Side-chain chemistry at the interface between a helical minibinder and HUB1

The site on the ubiquitin-like modifier HUB1 posed a problem of mixed chemistry. Its strands and loops carry charged, polar and aromatic side chains, and a binder covering such a surface must compensate for the water it strips from each buried polar group. All structures and outcomes here were computed, with a structure prediction, rather than an assay, deciding each comparison.

Target sequence: MKALPPKRPIQYNLIEVEVNDRLGKKVRVKCSPSDTVGDFKKLVAAQIGTDPKKVILKKWYKEYKDHITLDDYEIHNGMNLELYYR

Starting 74-residue binder: PSAADEALERLERESPDDFRMLLEVLREEGPEIVREALRRTISNSARMREIFAELLAVPEPELEAAAARGVRAQ

Predicted structure:
């Protein structure tokens, strides 16, 4: 059994997360791993010109919940997420 | 090594995130849901669509067996 990891340090670098929609559009959104999914949805919505409340982010069947951070979901630099609309 | 083994190895190499999701969905929901996810998952990468198509061509029992072999080998 592996030892528990040390407490995670504060990340200083932005990451870039790719978001793809069903129409084939691809947007790359700069964000912080410490952002919540809700914060990230606001960044996405601003970039594509939509209401953040309409934005749903998934990977496969997993829907990402607003109050959890990108880092806690293990969303990394270069990761691709699927954009759906409510 | 089967076609299923090769396709899973390609997926793991190209997208560790998609590989983990496949294994998670397979364990939690079963192979039927994995296949539905492969058909519906948005990807604008031709390489990823090719890998997904290869995985969809694998019969469900072979996919489960290959995934189980990969997990145990780790």
């Amino acid at each position: 059994m592996k030892a528990l990891p040390p407490k995670r340090p504060i990340q200083y670098n932005l990451i870039e997360v790719e978001v793809n929609d069903r129409l084939g559009k691809k947007v790359r959104v700069k964000c912080s791993p410490s952002d919540t999914v809700g914060d990230f949805k606001k960044l996405v919505a601003a970039q594509i010109g939509t209401d953040p409340k309409k934005v749903i982010l998934k990977k496969w069947y997993k829907e990402y919940k607003d109050h959890i951070t990108l880092d806690d979901y293990e969303i990394h630099n270069g990761m691709n997420l699927e954009l759906y609309y409510r | 090594p089967s076609a299923a083994d090769e396709a899973l190895e390609r997926l793991e190499r190209e997208s560790p995130d998609d590989f983990r999701m496949l294994l998670e969905v397979l364990r939690e929901e079963g192979p039927e849901i994995v296949r539905e996810a492969l058909r519906r998952t948005i990807s604008n990468s031709a390489r990823m669509r090719e890998i997904f198509a290869e995985l969809l061509a694998v019969p469900e029992p072979e996919l489960e067996a290959a995934a189980a072999r990969g997990v145990r080998a780790q």

Each mutant was built on, and compared with, the best design so far, called the baseline. Substitutions always refer to the binder, and target residues are marked as HUB1's. The starting design could not be placed reliably on the target, so its residues had no assignable contacts.

The first mutant, Arg20Tyr+Met21Gln, altered two neighbours in helix 2. Computed binding went down. The binder still had no dependable position, leaving the cause unresolved.

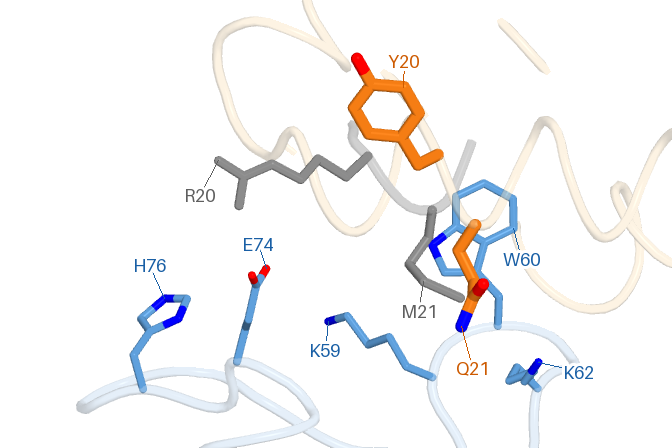
Arg20Tyr+Met21Gln is shown with HUB1 Lys59, Trp60 and Lys62, with old side chains gray, new ones orange and target residues blue. Throughout, dashed lines are the polar contacts of just the one model drawn; the discussion ignores those that don't recur across predictions.

Leu22Tyr+Val25Thr+Leu38His put polar groups at three aliphatic positions in helices 2 and 3. The combination was expected to hurt. No reliable complex emerged, though a loss of hydrophobic surface was a plausible reason.

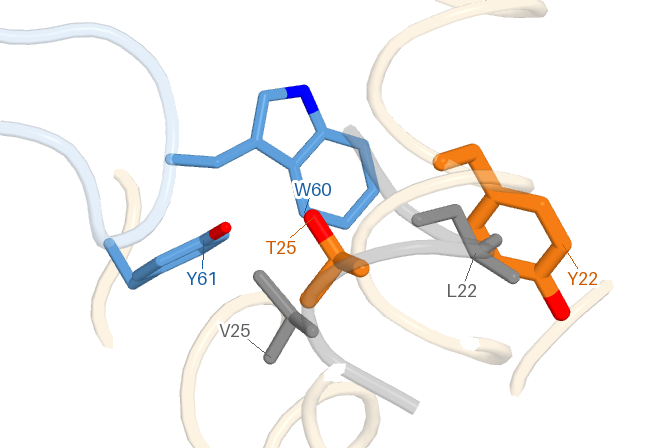
Leu22Tyr and Val25Thr are shown with HUB1 Trp60 and Tyr61.

Leu22Met+Ile33Phe+Glu36Gln changed the same two helices. Computed binding was essentially unchanged, and the baseline stayed. Contacts could nevertheless be read: Met22 lay against HUB1 Trp60 and Phe33 against HUB1 Tyr61, while Gln36 had no consistent partner.

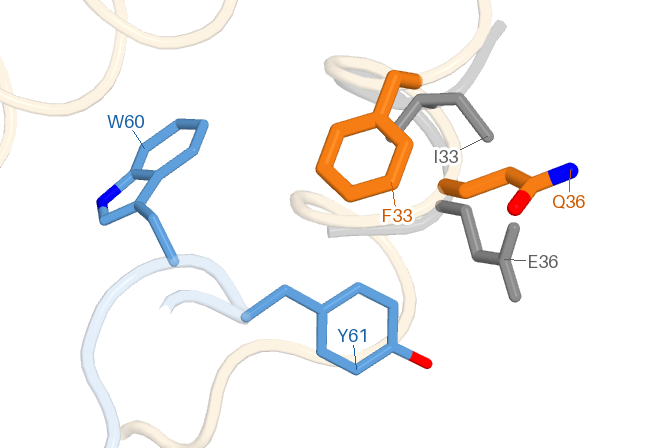
Ile33Phe and Glu36Gln are shown with HUB1 Trp60 and Tyr61.

Leu22Gln alone exchanged a hydrocarbon side chain for an amide. Computed binding fell, with no settled pose. Alongside the tyrosine and methionine mutants, this suggested that position 22 preferred a nonpolar residue.

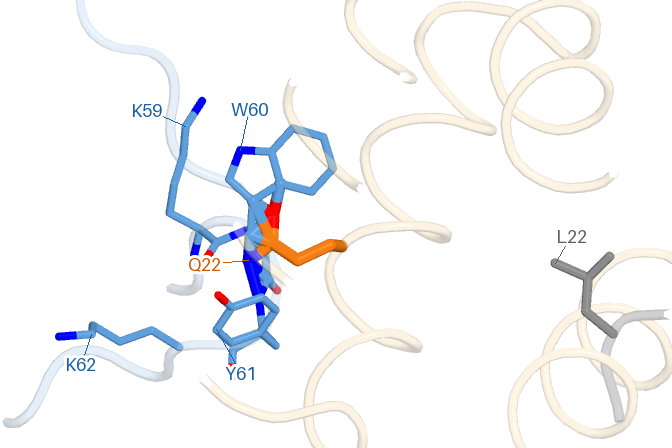
Leu22Gln is shown with HUB1 Trp60 and Tyr61, the old binder laid onto the new pose.

Asp18Arg+Ile42Leu+Asn44Val reversed a charge in helix 2 and altered the loop after helix 3. This was expected to hurt binding. Placement remained uncertain, so the three effects could not be separated.

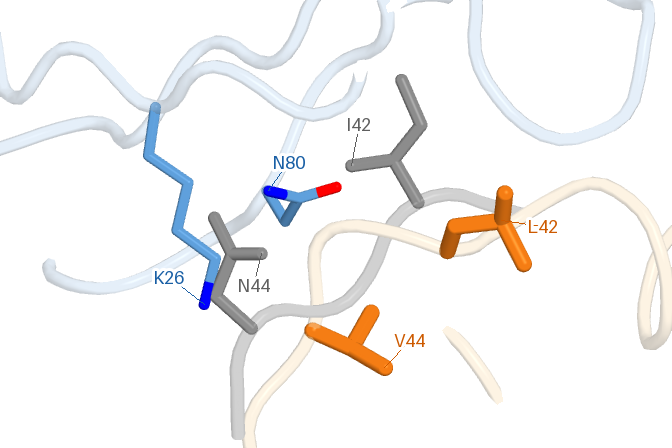
Ile42Leu and Asn44Val are shown with HUB1 Lys26 and Asn80, the old binder laid onto the new pose.

Asp18Trp+Leu38Val+Asn44Tyr made two small polar residues aromatic and shortened a leucine. Computed binding declined, and there were no trustworthy contacts to explain why.

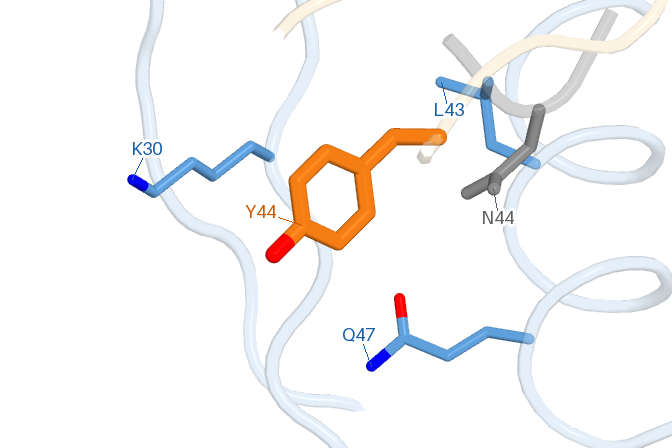
Asn44Tyr is shown with HUB1 Lys30, Leu43 and Gln47, the old binder laid onto the new pose.

Asp18Gly+Glu24Leu removed two carboxylates from helix 2. The pair was expected to hurt, and the binder remained unplaced. Every mutant lacking Asp18 had now fared worse, although always with other substitutions present.

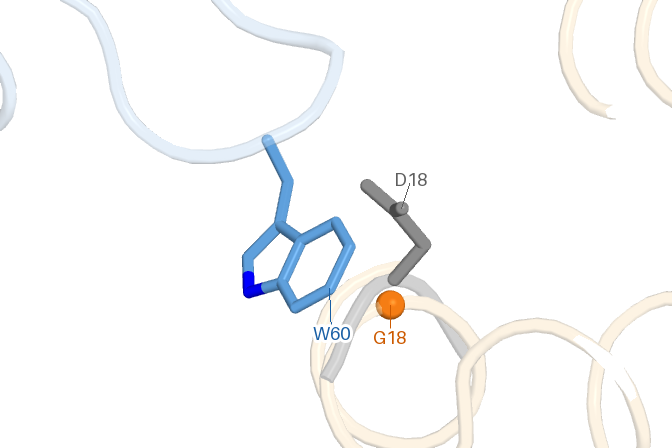
Asp18Gly is shown with HUB1 Trp60, the old binder laid onto the new pose.

Met21Ala+Ile42Tyr trimmed a helix side chain and enlarged one in the loop. Computed binding went down, and without a credible pose neither could be singled out.

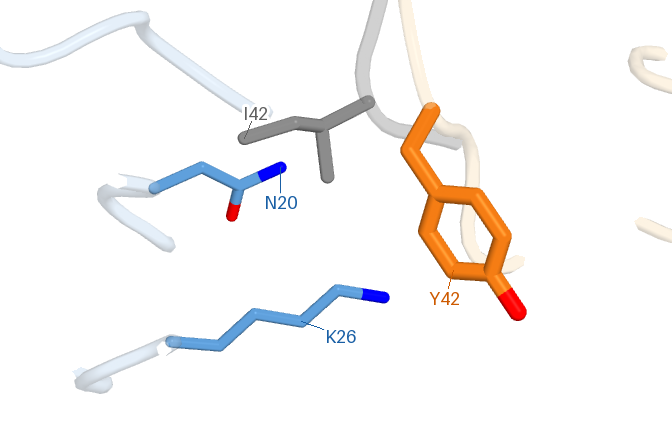
Ile42Tyr is shown with HUB1 Asn20 and Lys26.

Glu28His+Ile33Met+Arg40Glu combined a helix 2 substitution with two in helix 3. The mutant was expected to help and became the baseline. Glu40 formed a salt bridge and a backbone hydrogen bond with HUB1 Arg22, whereas His28 and Met33 made no lasting contact. Replacing a like charge with an opposite one was the likeliest explanation, but it was not tested alone.

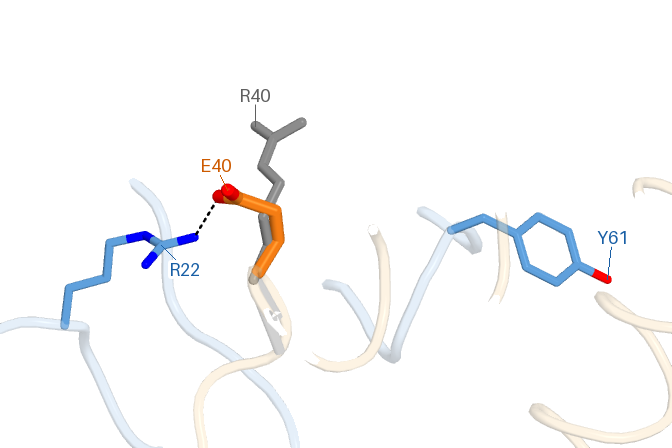
Arg40Glu is shown with HUB1 Arg22 and Tyr61.

In Val25Leu+Ser43Pro, the old valine had rested on HUB1 Tyr61, and the loop serine had lacked a regular partner. Computed binding rose sharply, and both substitutions were carried forward. Leu25 reached HUB1 Trp60 as well as Tyr61, and the Pro43 backbone hydrogen-bonded to HUB1 Asn20. Binder Asp18 and Thr41 also met HUB1 Trp60, and the Asn44 backbone bonded to HUB1 Lys26. In exchange, Thr41 and Ile42 lost HUB1 Glu82, and Ile42 lost HUB1 Asn20. Fuller coverage of the rings and a stiffer loop may both have contributed.

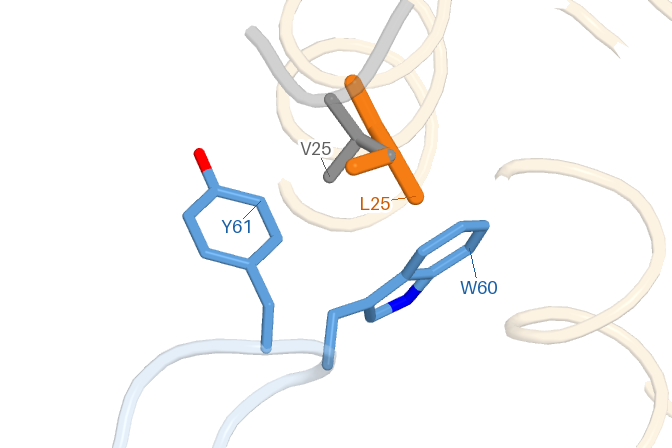
Val25Leu is shown with HUB1 Trp60 and Tyr61.

Glu24Pro replaced a helix 2 residue that only grazed HUB1 Tyr61. It was expected to hurt severely. Pro24 held no steady contact, but so faint an interaction seemed too little to explain the drop. Proline lacks an amide hydrogen and probably distorted the helix carrying Met21 and Leu25.

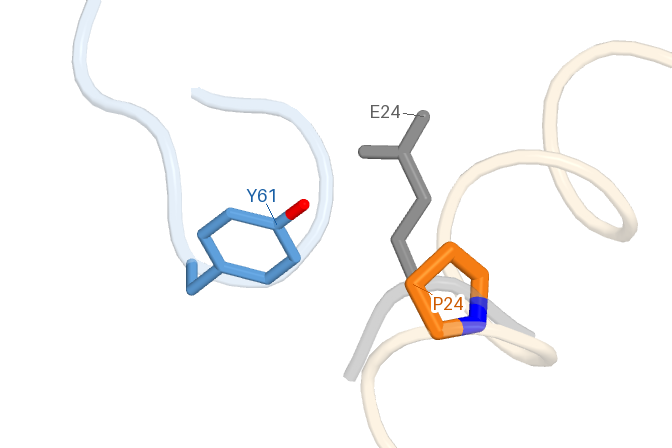
Glu24Pro is shown with HUB1 Tyr61.

Thr41Ser removed a methyl group from a loop residue lying against HUB1 Trp60. Computed binding went up, making this the baseline. Ser41 only brushed HUB1 Trp60 and Glu82, yet the Ile42 backbone gained hydrogen bonds to HUB1 Asn20 and Glu82, and Asn44 gained one to HUB1 Glu18. The smaller, unbranched residue apparently let the loop settle against the target's strands.

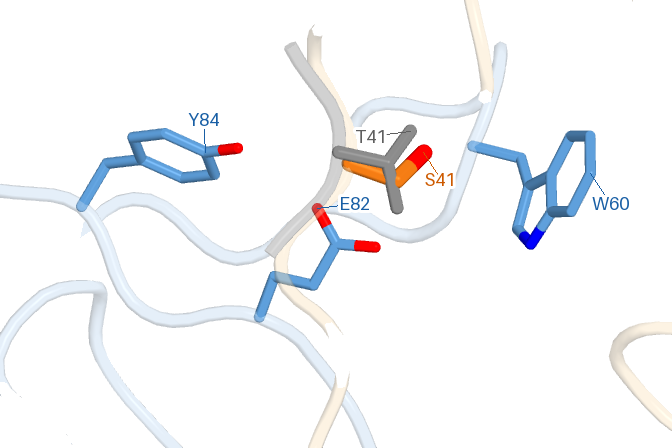
Thr41Ser is shown with HUB1 Trp60, Glu82 and Tyr84.

Asp17Ile+Asp18Glu+Leu22Gln altered three contacting residues. Asp17 had hydrogen-bonded to HUB1 His76 and lain against it and HUB1 Met79. Asp18 had made a salt bridge with HUB1 Lys59 and a hydrogen bond with HUB1 Trp60, on which both it and Leu22 rested. Computed binding dropped steeply. The binder could no longer be placed reliably. Isoleucine cannot make the side-chain hydrogen bond of aspartate, glutamate may have overreached, and Leu22Gln had already been unfavourable alone, so the blame could have been shared.

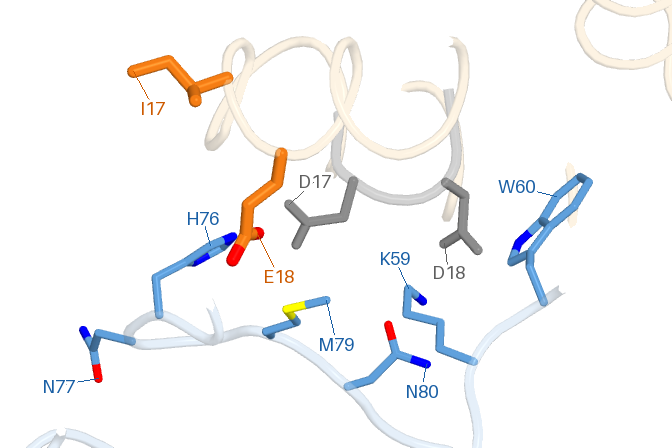
Asp17Ile and Asp18Glu are shown with HUB1 Lys59, Trp60, His76 and Met79, the mutant laid onto the earlier design's pose.

Asp18Tyr+Met21Asp again replaced the partner of HUB1 Lys59 and Trp60, together with a methionine that spanned HUB1 Lys59, Trp60, Tyr61 and Lys62. The pair was expected to hurt greatly, and the pose dissolved. Tyrosine could not supply the salt bridge, and a short, charged aspartate presumably made a poor cover for the rings, despite the nearby lysines.

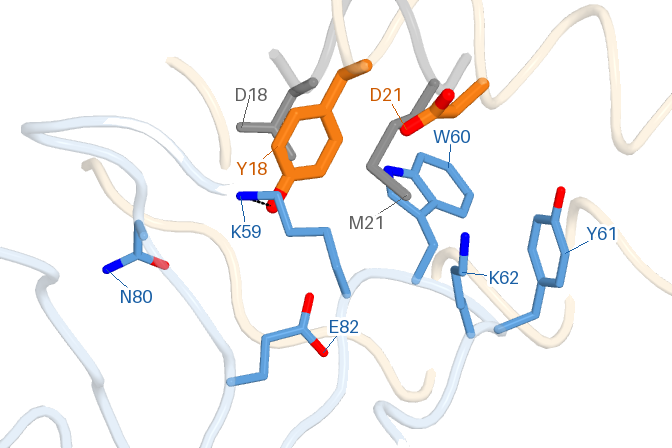
Asp18Tyr and Met21Asp are shown with HUB1 Lys59, Trp60, Tyr61 and Lys62.

Leu26Phe+Met33Lys+Glu36Ala changed three helical residues with no persistent target contact. Computed binding increased, and all three were kept. The new side chains did not engage HUB1 either, so direct contacts did not account for the gain.

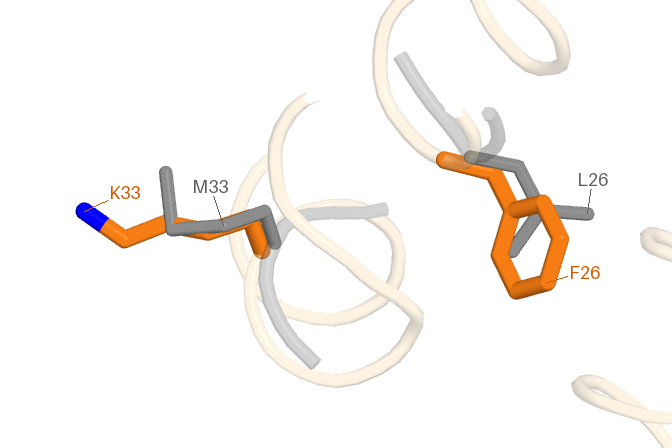
Leu26Phe and Met33Lys are shown, with no target residue close enough to be drawn.

Met21Ile+Asn44Pro+Val58Thr involved the methionine spanning HUB1 Lys59 to Lys62, a valine with no regular contact, and Asn44. That asparagine had hydrogen-bonded to HUB1 Glu18, bonded through its backbone to HUB1 Lys26, and lain against HUB1 Asn80. Computed binding went far down. Ile21 reached only HUB1 Lys59 and Trp60, Pro44 lost the bond to HUB1 Glu18 while keeping its other contacts, and Thr58 stayed unengaged. Binder Asp17 also ceased to pack against HUB1 His76. The shorter reach at 21 and the missing amide at 44 were both plausible causes.

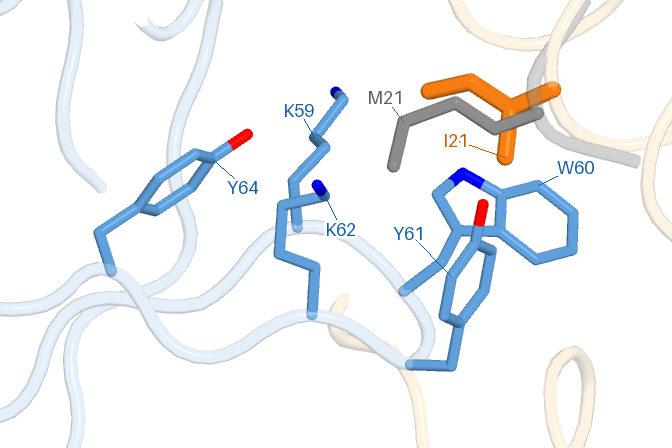
Met21Ile is shown with HUB1 Lys59, Trp60, Tyr61 and Lys62.

Leu25Gly+Arg39Thr replaced the leucine covering HUB1 Trp60 and Tyr61 and an arginine in marginal contact with HUB1 Arg22. The mutant was expected to hurt. Thr39 had no steady partner, while HUB1 Tyr61 gained hydrogen bonds to the backbone of Gly25 and Met21 and packing from Glu29. These apparently did not offset the loss of leucine's surface, and glycine may also have loosened the helix.

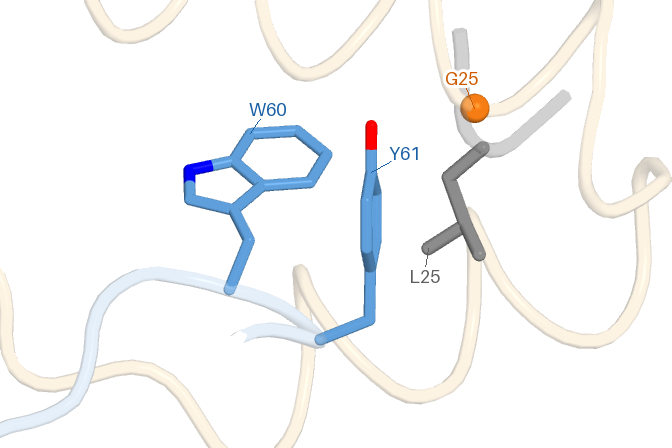
Leu25Gly is shown with HUB1 Trp60 and Tyr61.

The best design therefore carried Val25Leu+Leu26Phe+Glu28His+Ile33Lys+Glu36Ala+Arg40Glu+Thr41Ser+Ser43Pro. It had a confidently modelled interface and was predicted to bind far better than the start.

Final binder sequence: PSAADEALERLERESPDDFRMLLELFRHEGPEKVRAALRESIPNSARMREIFAELLAVPEPELEAAAARGVRAQ

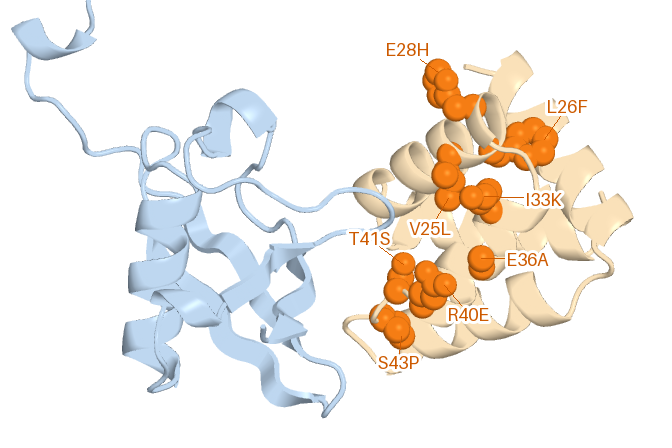
The final complex is shown with HUB1 pale blue, the binder pale orange, and side chains that differ from the start as orange spheres.

The predictions favoured a hydrophobic cradle for HUB1 Trp60, built from binder Met21, Leu22, Leu25, Ala37, Leu38 and Phe52. Long nonpolar side chains at 21 and 25 also covered HUB1 Tyr61, to which Glu24 hydrogen-bonded. At the rim, they favoured keeping Asp17 for HUB1 His76 and Asp18 for HUB1 Lys59 and Trp60, although neither was varied alone.

They also favoured a loop able to hydrogen-bond along the target's strands, with a small serine at 41, isoleucine at 42 against HUB1 Asp21, Arg22, Glu82 and Tyr84, proline at 43, and asparagine at 44 for HUB1 Glu18. Just before the loop, glutamate at 40 was the preferred neighbour of HUB1 Arg22, though its final hydrogen bonds, to that residue and HUB1 Tyr84, came from the backbone. The predictions argued against proline within helix 2, polar or shortened side chains at 21, 22 and 25, and replacement of the rim aspartates or Asn44.